# Designing a Mini-Binder Against a TetR Family Regulator, Edit by Edit

A single tryptophan sits in the middle of this binding site, with small and greasy residues around it and charged ones further out. A binder has to satisfy both kinds of neighbor.

The target is a TetR family transcriptional regulator from Actinomycetota. Proteins of this family typically bind DNA and switch genes off until a small molecule releases them. The binder is a 63-residue mini-protein. Every structure and every outcome below was computed; nothing was measured in a lab.

Target sequence: MSSESRDRMIAAATRLLARDGLEGTSFSTVLAESGAPRGSIYHHFPEGKDQLVREAVEEVGRRFVIYLDSLAPATPRDAVREVTAVWRSVLESSRVTSGCAIAAVAVAGDTGPRAATGAVFIAWQASISALLQRSGLNRSTSDAIAPMMIASIEGALVMSRAQESLTPFDSVVAQLERLVTTKSG

Starting binder sequence: MTPEEALRRFKAALMLIESYVDLRDDPERQAPALRSLFEVLGERYGMSAEELRAEYRRFLAER

Predicted starting complex, target first:
């Protein structure tokens, strides 16, 4: 059972969570989505769906932290642009069918998987606050904006998906850019 | 910014997007869908379109 199959199953679970929600994600749908061998999923995730979901949440959560921590924006406006560009790419690449896997589990998950999403949101807030500070905002302002920025992006993904349009996402991004520019000025 | 730092940043973005989208599925459609990402990151960090295409191809080959 290869690490490539495990990685593909994690990615499949993330895509299914983001597209179809927690109830639309099962070992059966993950196998179909990933093309992985049936024995491989039971071997890698012997504790069942909750294990797979937790690991998917943790992996995708960590990937966003790595991305955020790599950024060196020149201005707070650039920070917003660089953060939101990956999500715009996700929406475009999925033809506006994908939301956020973390939010899907946070809304529907039992205590264990939901707790994992809580840890991810805490990590994201810290990374975004640090990013905003590197871009020129003070710590107090950055700590205040970080959770609002996450909430706004999550809401923008929900609205864009429901409306089958990038317009809500682009509108929210424009207001976030205006907000951080106002706070830097 | 060093070329290594710029490349690490680009790969991190692709790894994140890969979690949501199978980049190997219909690559002719996927490359245009990533244009705004290439634009935002390439312009900011001094990577040419040629360099970005080469790294994208290398990323796909590793998958």
């Amino acid at each position: 059972m290869s690490s490539e199959s495990r990685d593909r199953m994690i990615a499949a679970a993330t895509r299914l969570l983001a597209r179809d929600g927690l109830e639309g994600t099962s070992f059966s749908t993950v196998l179909a989505e990933s093309g992985a061998p049936r024995g491989s999923i039971y071997h890698h995730f012997p504790e069942g769906k909750d294990q797979l979901v937790r690991e998917a949440v943790e992996e995708v959560g960590r990937r966003f932290v790595i991305y955020l921590d790599s950024l060196a924006p020149a201005t707070p406006r650039d920070a917003v642009r660089e953060v939101t560009a990956v999500w715009r790419s996700v929406l475009e690449s999925s033809r506006v069918t994908s939301g956020c896997a973390i939010a899907a589990v946070a809304v529907a998950g039992d205590t264990g998987p939901r707790a994992a999403t809580g840890a991810v949101f805490i990590a994201w807030q810290a990374s975004i606050s640090a990013l905003l500070q590197r871009s020129g905002l003070n710590r107090s302002t950055s700590d205040a904006i970080a959770p609002m920025m996450i909430a706004s992006i999550e809401g923008a993904l929900v609205m864009s998906r429901a409306q089958e349009s990038l317009t809500p996402f682009d509108s929210v991004v424009a207001q976030l850019e205006r907000l951080v520019t106002t706070k830097s000025g | 910014m060093t070329p290594e730092e710029a490349l690490r940043r680009f790969k991190a973005a692709l790894m994140l997007i890969e979690s949501y989208v199978d980049l190997r599925d219909d690559p002719e459609r996927q490359a245009p869908a990533l244009r705004s990402l290439f634009e935002v990151l390439g312009e900011r960090y001094g990577m040419s379109a040629e360099e970005l295409r080469a790294e994208y191809r290398r990323f796909l080959a590793e998958r």

The tryptophan is the target's Trp87. In the starting model, the binder's Tyr20 packs against it, along with the target's Ala18, Val60, Val90, Cys100 and Ala101. The binder's helix 1 also supplies Leu16 and Ile17, while its helix 2 supplies Leu37, Val40 and the charged Arg44. Each design below is compared with the parent sequence, meaning the best one so far.

## Isoleucine 17 to valine, with leucine 37 to isoleucine

Thinking about isoleucine 17 to valine plus leucine 37 to isoleucine for the binder. Worth it?

Result: Not for binding; no real change is expected, and the parent sequence stays. Residue 17, on helix 1, keeps its packing on the target's Val90 but loses Ser89. Residue 37, on helix 2, keeps Val86 and trades Ala85 for Ser89. All of these side chains are greasy and similar in size, which may be why little changes.

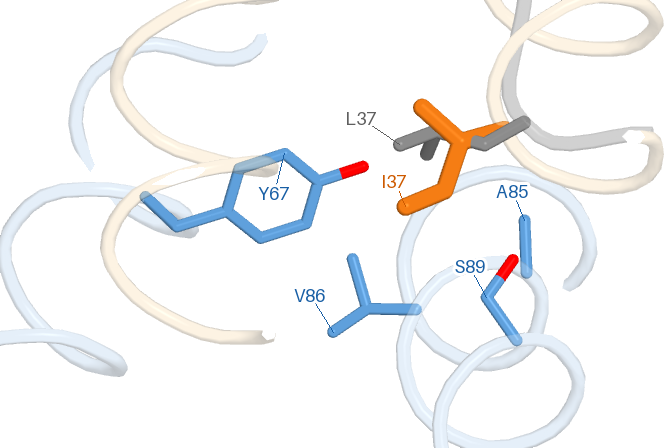
Leucine 37 to isoleucine, with the old side chain in gray, the new one in orange and the target's Tyr67, Ala85, Val86 and Ser89 in blue. Here and below, any dashes link polar atoms that lie close in one sampled model; a bond that most other predictions lack is treated as absent in the text.

## Serine 19 to threonine

Does serine 19 to threonine confer improved recognition of the target?

Result: No, recognition is predicted to worsen, so the edit is dropped. On helix 1, the binder's Ser19 packs on the target's Val60 and hydrogen-bonds to Arg63. Thr19 only packs on Arg63, and the binder's Leu37 loses Ala85 and Val86. Threonine can also hydrogen-bond, so its extra bulk is the likelier problem.

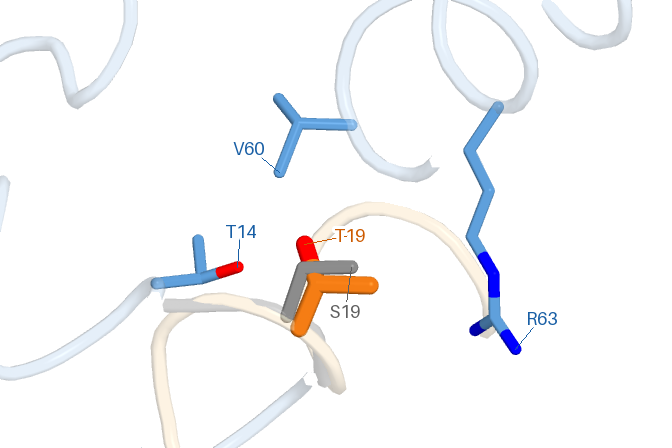
Serine 19 to threonine, beside the target's Thr14, Val60 and Arg63.

## Alanine 13 to glycine

Describe the binding consequence of the alanine 13 to glycine variant.

Result: None, as far as the prediction can tell; the parent sequence stays. On helix 1, the binder's Ala13 packs on the target's Tyr67, and Gly13 hardly meets it. Elsewhere, the binder's Ile17 gains Val86, while Leu37 swaps its packing on Ala85 and Val86 for a hydrogen bond from its backbone to Ser89. Alanine's side chain is tiny, so there was probably little to lose.

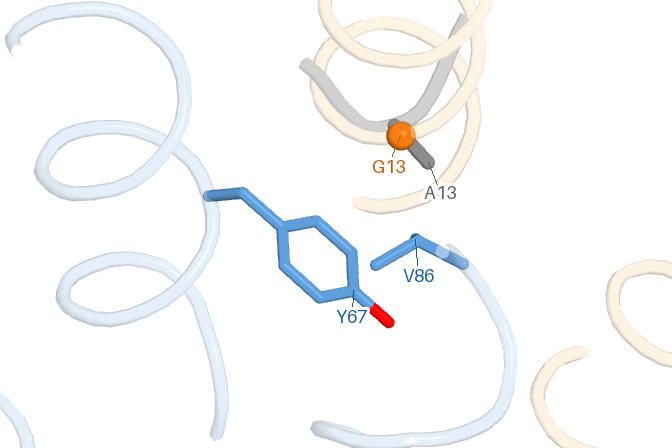
Alanine 13 to glycine, beside the target's Tyr67 and Val86.

## Alanine 12 to leucine, with glutamate 18 to asparagine

How would alanine 12 to leucine plus glutamate 18 to asparagine change the binder's engagement with the target?

Result: The pair is predicted to strengthen engagement, and both edits are carried forward. Both positions are on helix 1. Ala12 packed on the target's Tyr67, whereas Leu12 packs on Ile66. Glu18 had a salt bridge with the target's Arg63, whereas Asn18 makes a hydrogen bond from its backbone to Arg15. The binder's Leu16 also gains Tyr67. Greasy leucine against isoleucine is a sensible match, but the two edits came together, so neither can claim the gain.

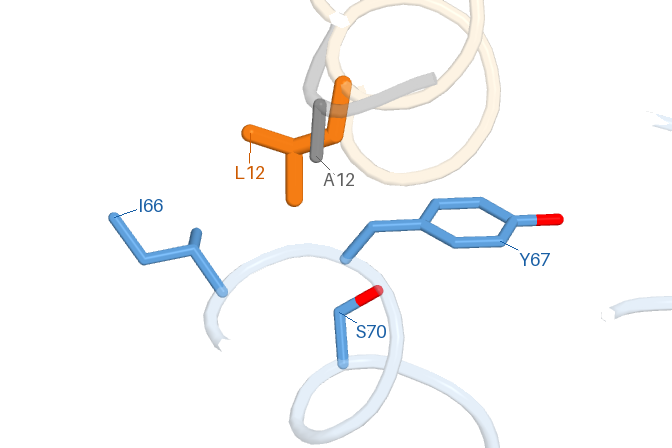
Alanine 12 to leucine, beside the target's Ile66, Tyr67 and Ser70.

## Arginine 9 to tyrosine

Is binding to the target preserved, improved, or reduced following arginine 9 to tyrosine?

Result: Reduced, according to the prediction, so arginine stays. Residue 9 lies near the start of helix 1. Either side chain packs on the target's Ser70 and hydrogen-bonds to its backbone. The contacts therefore don't explain the drop.

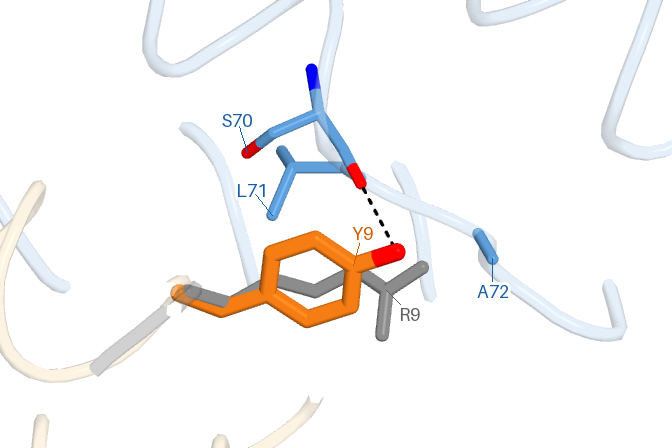
Arginine 9 to tyrosine, beside the target's Ser70, Leu71 and Ala72.

## Valine 40 to lysine

Thinking about valine 40 to lysine for the binder. Worth it?

Result: Probably not; binding is predicted to fall sharply, and the edit is dropped. On helix 2, the binder's Val40 packs on the target's Arg81, Glu82 and Ala85. Lys40 holds no steady contact, and the binder's Glu43 loses its salt bridge with Arg81. Lysine gives up valine's greasy surface and brings a positive charge near Arg81, a likely reason for the fall.

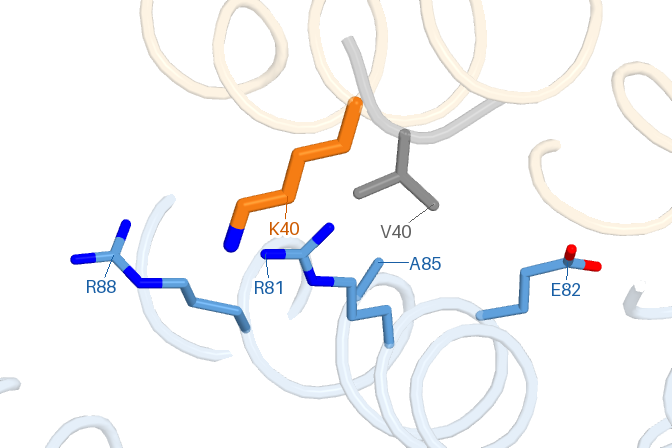
Valine 40 to lysine, beside the target's Arg81, Glu82, Ala85 and Arg88.

## Tyrosine 20 to histidine, with arginine 44 to tyrosine

Does tyrosine 20 to histidine plus arginine 44 to tyrosine confer improved recognition of the target?

Result: No, recognition is predicted to worsen, and the parent sequence stays. On helix 1, His20 still packs on the target's Ala18, Trp87, Val90 and Cys100, but loses Val60 and Ala101. On helix 2, Arg44 had salt bridges with the target's Asp78 and Glu82. Tyr44 touches both but has no charge to pair with them. A smaller ring and a lost charge could each contribute, and this design can't separate them.

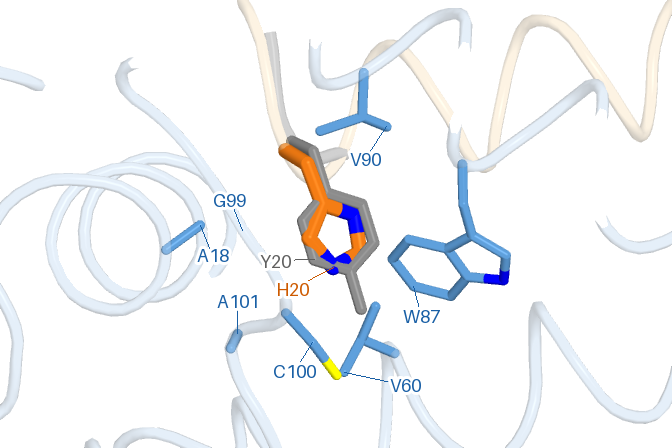
Tyrosine 20 to histidine, beside the target's Ala18, Val60, Trp87, Val90, Gly99, Cys100 and Ala101.

## Tyrosine 20 to arginine, with leucine 37 to phenylalanine

Describe the binding consequence of the tyrosine 20 to arginine plus leucine 37 to phenylalanine variant.

Result: Decline, and a large one by prediction; neither edit is kept. The parent's Tyr20 fills the site around the target's Trp87, and its Leu37 packs on Ala85. The model can't place either new side chain with confidence. A charged arginine probably suits the mostly greasy surroundings of residue 20 poorly, though the larger Phe37 may share the blame.

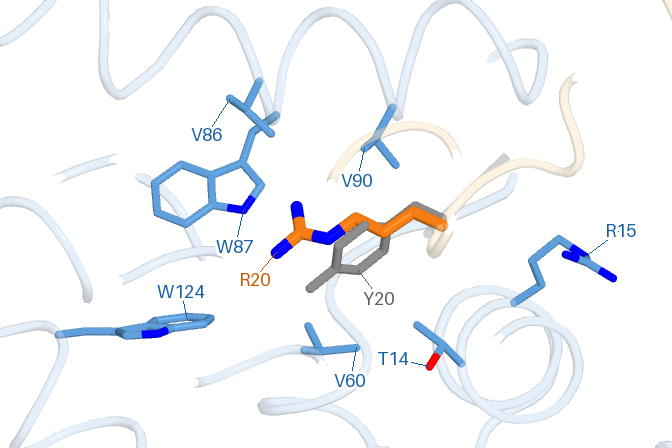
Tyrosine 20 to arginine, beside the target's Thr14, Arg15, Val60, Val86, Trp87, Val90 and Trp124.

## Methionine 1 to isoleucine, with isoleucine 17 to serine

How would methionine 1 to isoleucine plus isoleucine 17 to serine change the binder's engagement with the target?

Result: It is predicted to weaken engagement, so both edits are dropped. Met1, in the binder's leading loop, only grazes the target's Ala72, and Ile1 makes no steady contact. On helix 1, Ile17 packs on the target's Val86, Ser89 and Val90, while Ser17 keeps just a hydrogen bond to Ser89. The lost greasy packing at residue 17 is the more visible change, though the edits weren't tested apart.

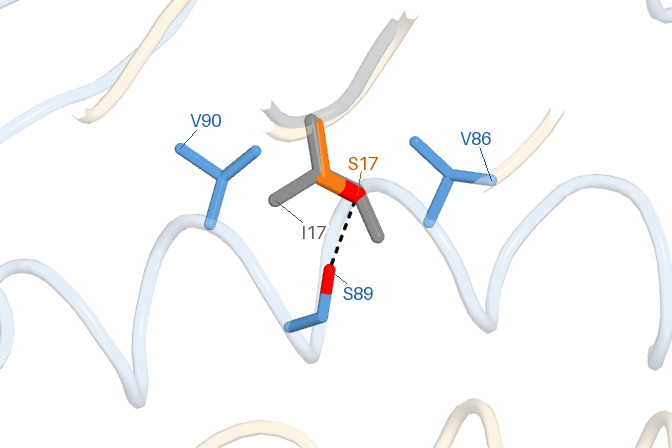
Isoleucine 17 to serine, beside the target's Val86, Ser89 and Val90.

## Leucine 23 to proline

Is binding to the target preserved, improved, or reduced following leucine 23 to proline?

Result: Reduced, and by a wide margin in the prediction; leucine stays. Leu23 sits in the loop between the binder's helices and makes only slight contact with the target's Ser93. The losses appear around it: the binder's Ile17 gives up Val86, and Arg29 loses its hydrogen bond to the backbone of Ser93. Proline is rigid, so it may disturb how the loop holds its neighbors.

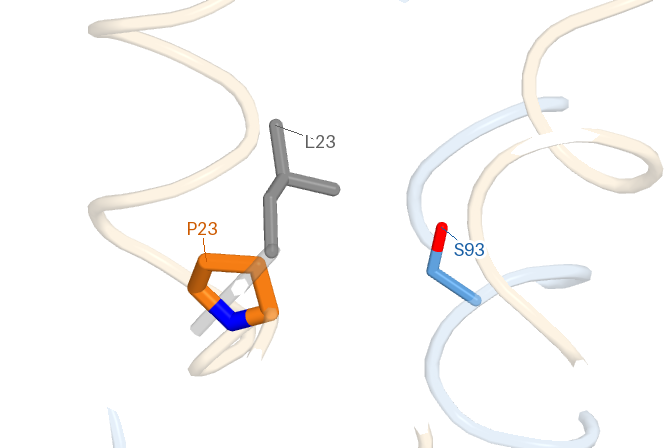
Leucine 23 to proline, beside the target's Ser93.

## Arginine 9 to glutamine, with arginine 29 to threonine

Thinking about arginine 9 to glutamine plus arginine 29 to threonine for the binder. Worth it?

Result: Probably not; binding is predicted to fall, and the parent sequence stays. Gln9 keeps arginine's contacts with the target's Ser70. On helix 2, Arg29 hydrogen-bonds to the backbone of Ser93 despite lying close to the like-charged Arg95. Thr29 hydrogen-bonds to Arg95 instead. The binder's Tyr45 also loses Ala72 and Glu82. The shorter Thr29 may reach less well, but the pair leaves the cause open.

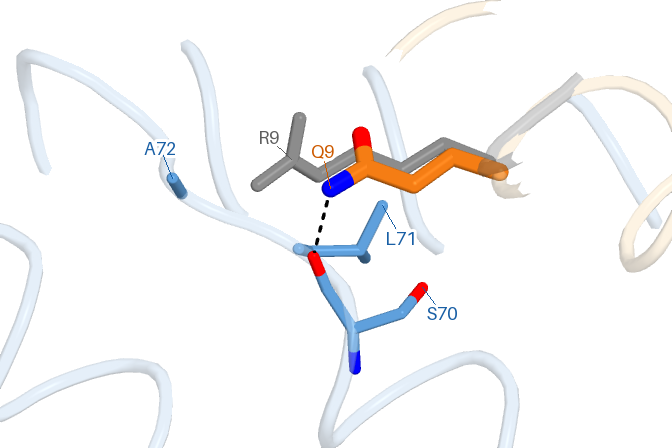
Arginine 9 to glutamine, beside the target's Ser70, Leu71 and Ala72.

## Leucine 23 to methionine

Does leucine 23 to methionine confer improved recognition of the target?

Result: No; recognition is predicted to be about the same, so the parent sequence stays. Met23 loses the loop's slight touch on the target's Ser93. Nearby, the binder's Asp22 gains a salt bridge with Arg15, while Glu43 loses one with Arg81. Both side chains are flexible and greasy, so a small effect is unsurprising.

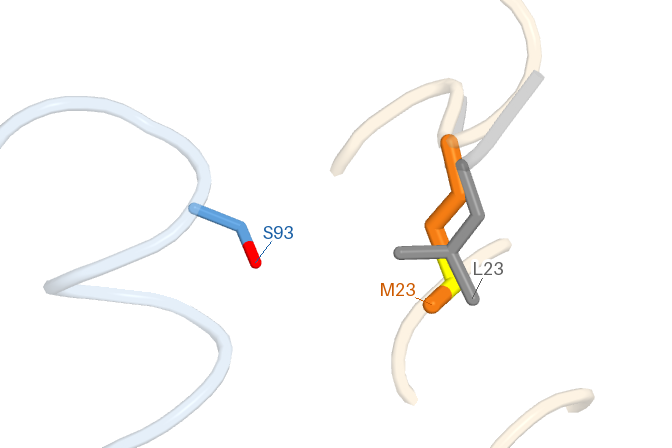
Leucine 23 to methionine, beside the target's Ser93.

## Leucine 16 to lysine

Describe the binding consequence of the leucine 16 to lysine variant.

Result: Decline, predicted to be steep; leucine stays. On helix 1, the binder's Leu16 packs on the target's Arg63, Phe64, Tyr67 and Val86. Lys16 has no reliable position in the model. A positive charge probably fits badly among greasy side chains and close to Arg63.

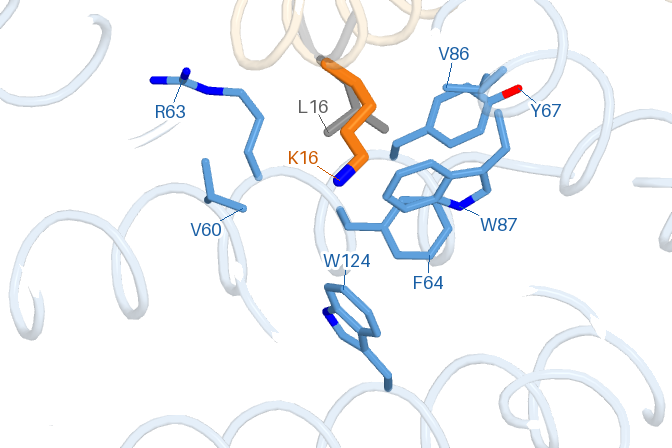
Leucine 16 to lysine, beside the target's Val60, Arg63, Phe64, Tyr67, Val86, Trp87 and Trp124.

## Isoleucine 17 to valine

How would isoleucine 17 to valine, on its own, change the binder's engagement with the target?

Result: It is predicted to strengthen engagement, and the edit is carried forward. Val17 packs on the same target residues as Ile17: Val86, Ser89 and Val90. Around it, the binder's Leu37 gains Val86 and Ser89, while Glu43 loses its salt bridge with Arg81. The slimmer side chain may let helix 2 settle closer, but the contacts are mixed and don't settle the matter.

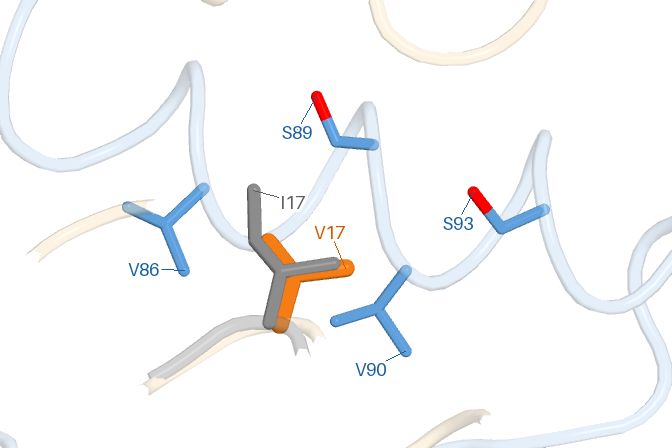
Isoleucine 17 to valine, beside the target's Val86, Ser89, Val90 and Ser93.

## Tyrosine 20 to histidine, with proline 32 to arginine

Is binding to the target preserved, improved, or reduced following tyrosine 20 to histidine plus proline 32 to arginine?

Result: Reduced, the prediction says, so neither edit is kept. His20 loses the target's Val60 but keeps the rest of tyrosine's packing. Pro32, on helix 2, touches nothing, while Arg32 packs on Glu92, Ser93 and Arg95 and hydrogen-bonds to the backbone of the first two. Meanwhile, the binder's Arg29 loses its contacts with Ser93 and Arg95. Arg32 may simply displace Arg29 while adding another positive charge near Arg95.

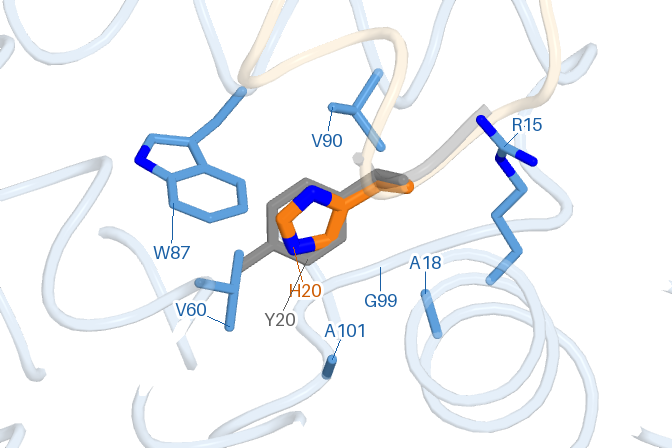
Tyrosine 20 to histidine, beside the target's Arg15, Ala18, Val60, Trp87, Val90, Gly99 and Ala101.

## Valine 17 to threonine, with valine 21 to glutamine

Thinking about valine 17 to threonine plus valine 21 to glutamine for the binder. Worth it?

Result: Probably not; a large fall in binding is predicted, and both valines stay. Thr17 makes only faint contact where Val17 packed on the target's Val86, Ser89 and Val90. In the loop, Gln21 keeps Ser93 and Ser94 but loses Val90. Both edits put polar groups where greasy ones met Val90, a plausible joint cause.

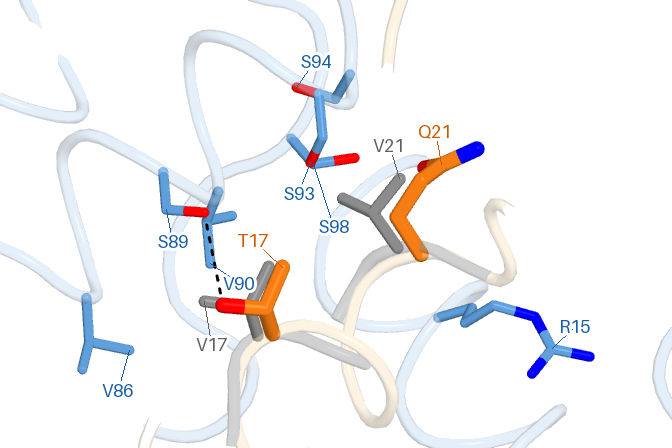
Valine 17 to threonine and valine 21 to glutamine, beside the target's Arg15, Val86, Ser89, Val90, Ser93, Ser94 and Ser98.

## Alanine 33 to glycine, with glutamate 39 to aspartate

Does alanine 33 to glycine plus glutamate 39 to aspartate confer improved recognition of the target?

Result: No, recognition is predicted to worsen, and the parent sequence stands. On helix 2, Ala33 packs on the target's Glu92 and Ser93, while Gly33 has only a hydrogen bond from its backbone to Ser89. Residue 39 makes no steady contact in either form. The binder's Gln30 also loses Ser93. Glycine's missing side chain and added flexibility may matter, though the edits came as a pair.

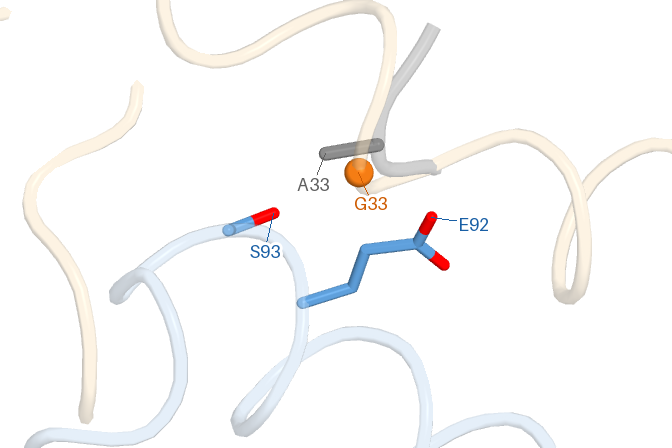
Alanine 33 to glycine, beside the target's Glu92 and Ser93.

## The best design

The best design carries three changes from the start: alanine 12 to leucine, isoleucine 17 to valine and glutamate 18 to asparagine. It is predicted to bind far better than the starting sequence.

Final binder sequence: MTPEEALRRFKLALMLVNSYVDLRDDPERQAPALRSLFEVLGERYGMSAEELRAEYRRFLAER

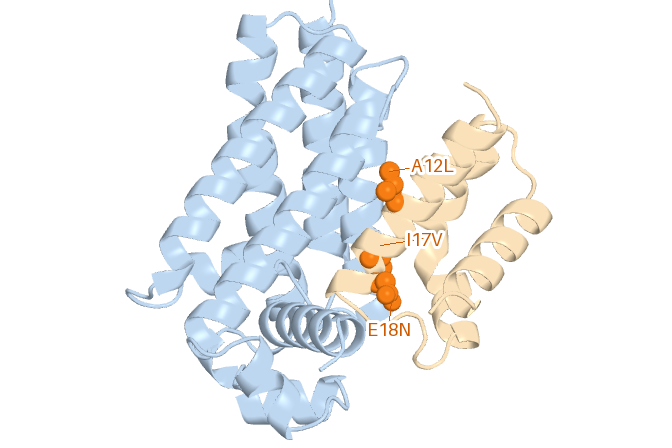
The whole final complex, with the target in pale blue, the binder in pale orange and the side chains that differ from the start as orange spheres.

## What this target wants from a binder

The predictions favor a greasy core on the binder. Leucine at 16 and valine at 40 have the clearest support, since lysine alone at either position costs a great deal. Position 17 favors valine. Isoleucine is close behind, and the polar serine and threonine did worse, though only in paired edits.

Around the target's Trp87, tyrosine at 20 is the best choice seen. Histidine and arginine both came with losses, but always beside a second edit. Leucine at 12 and asparagine at 18 are favored as a pair, with their separate shares unknown.

At the edges, the predictions favor serine over threonine at 19 and arginine over tyrosine at 9, the latter for reasons the contacts don't show. Arginine at 29 and 44 and alanine at 33 look worth keeping, on paired evidence only. The loop tolerates leucine or methionine at 23, but proline is best avoided. Above all, avoid placing lysine against the greasy patches beside the target's Arg63 and Arg81.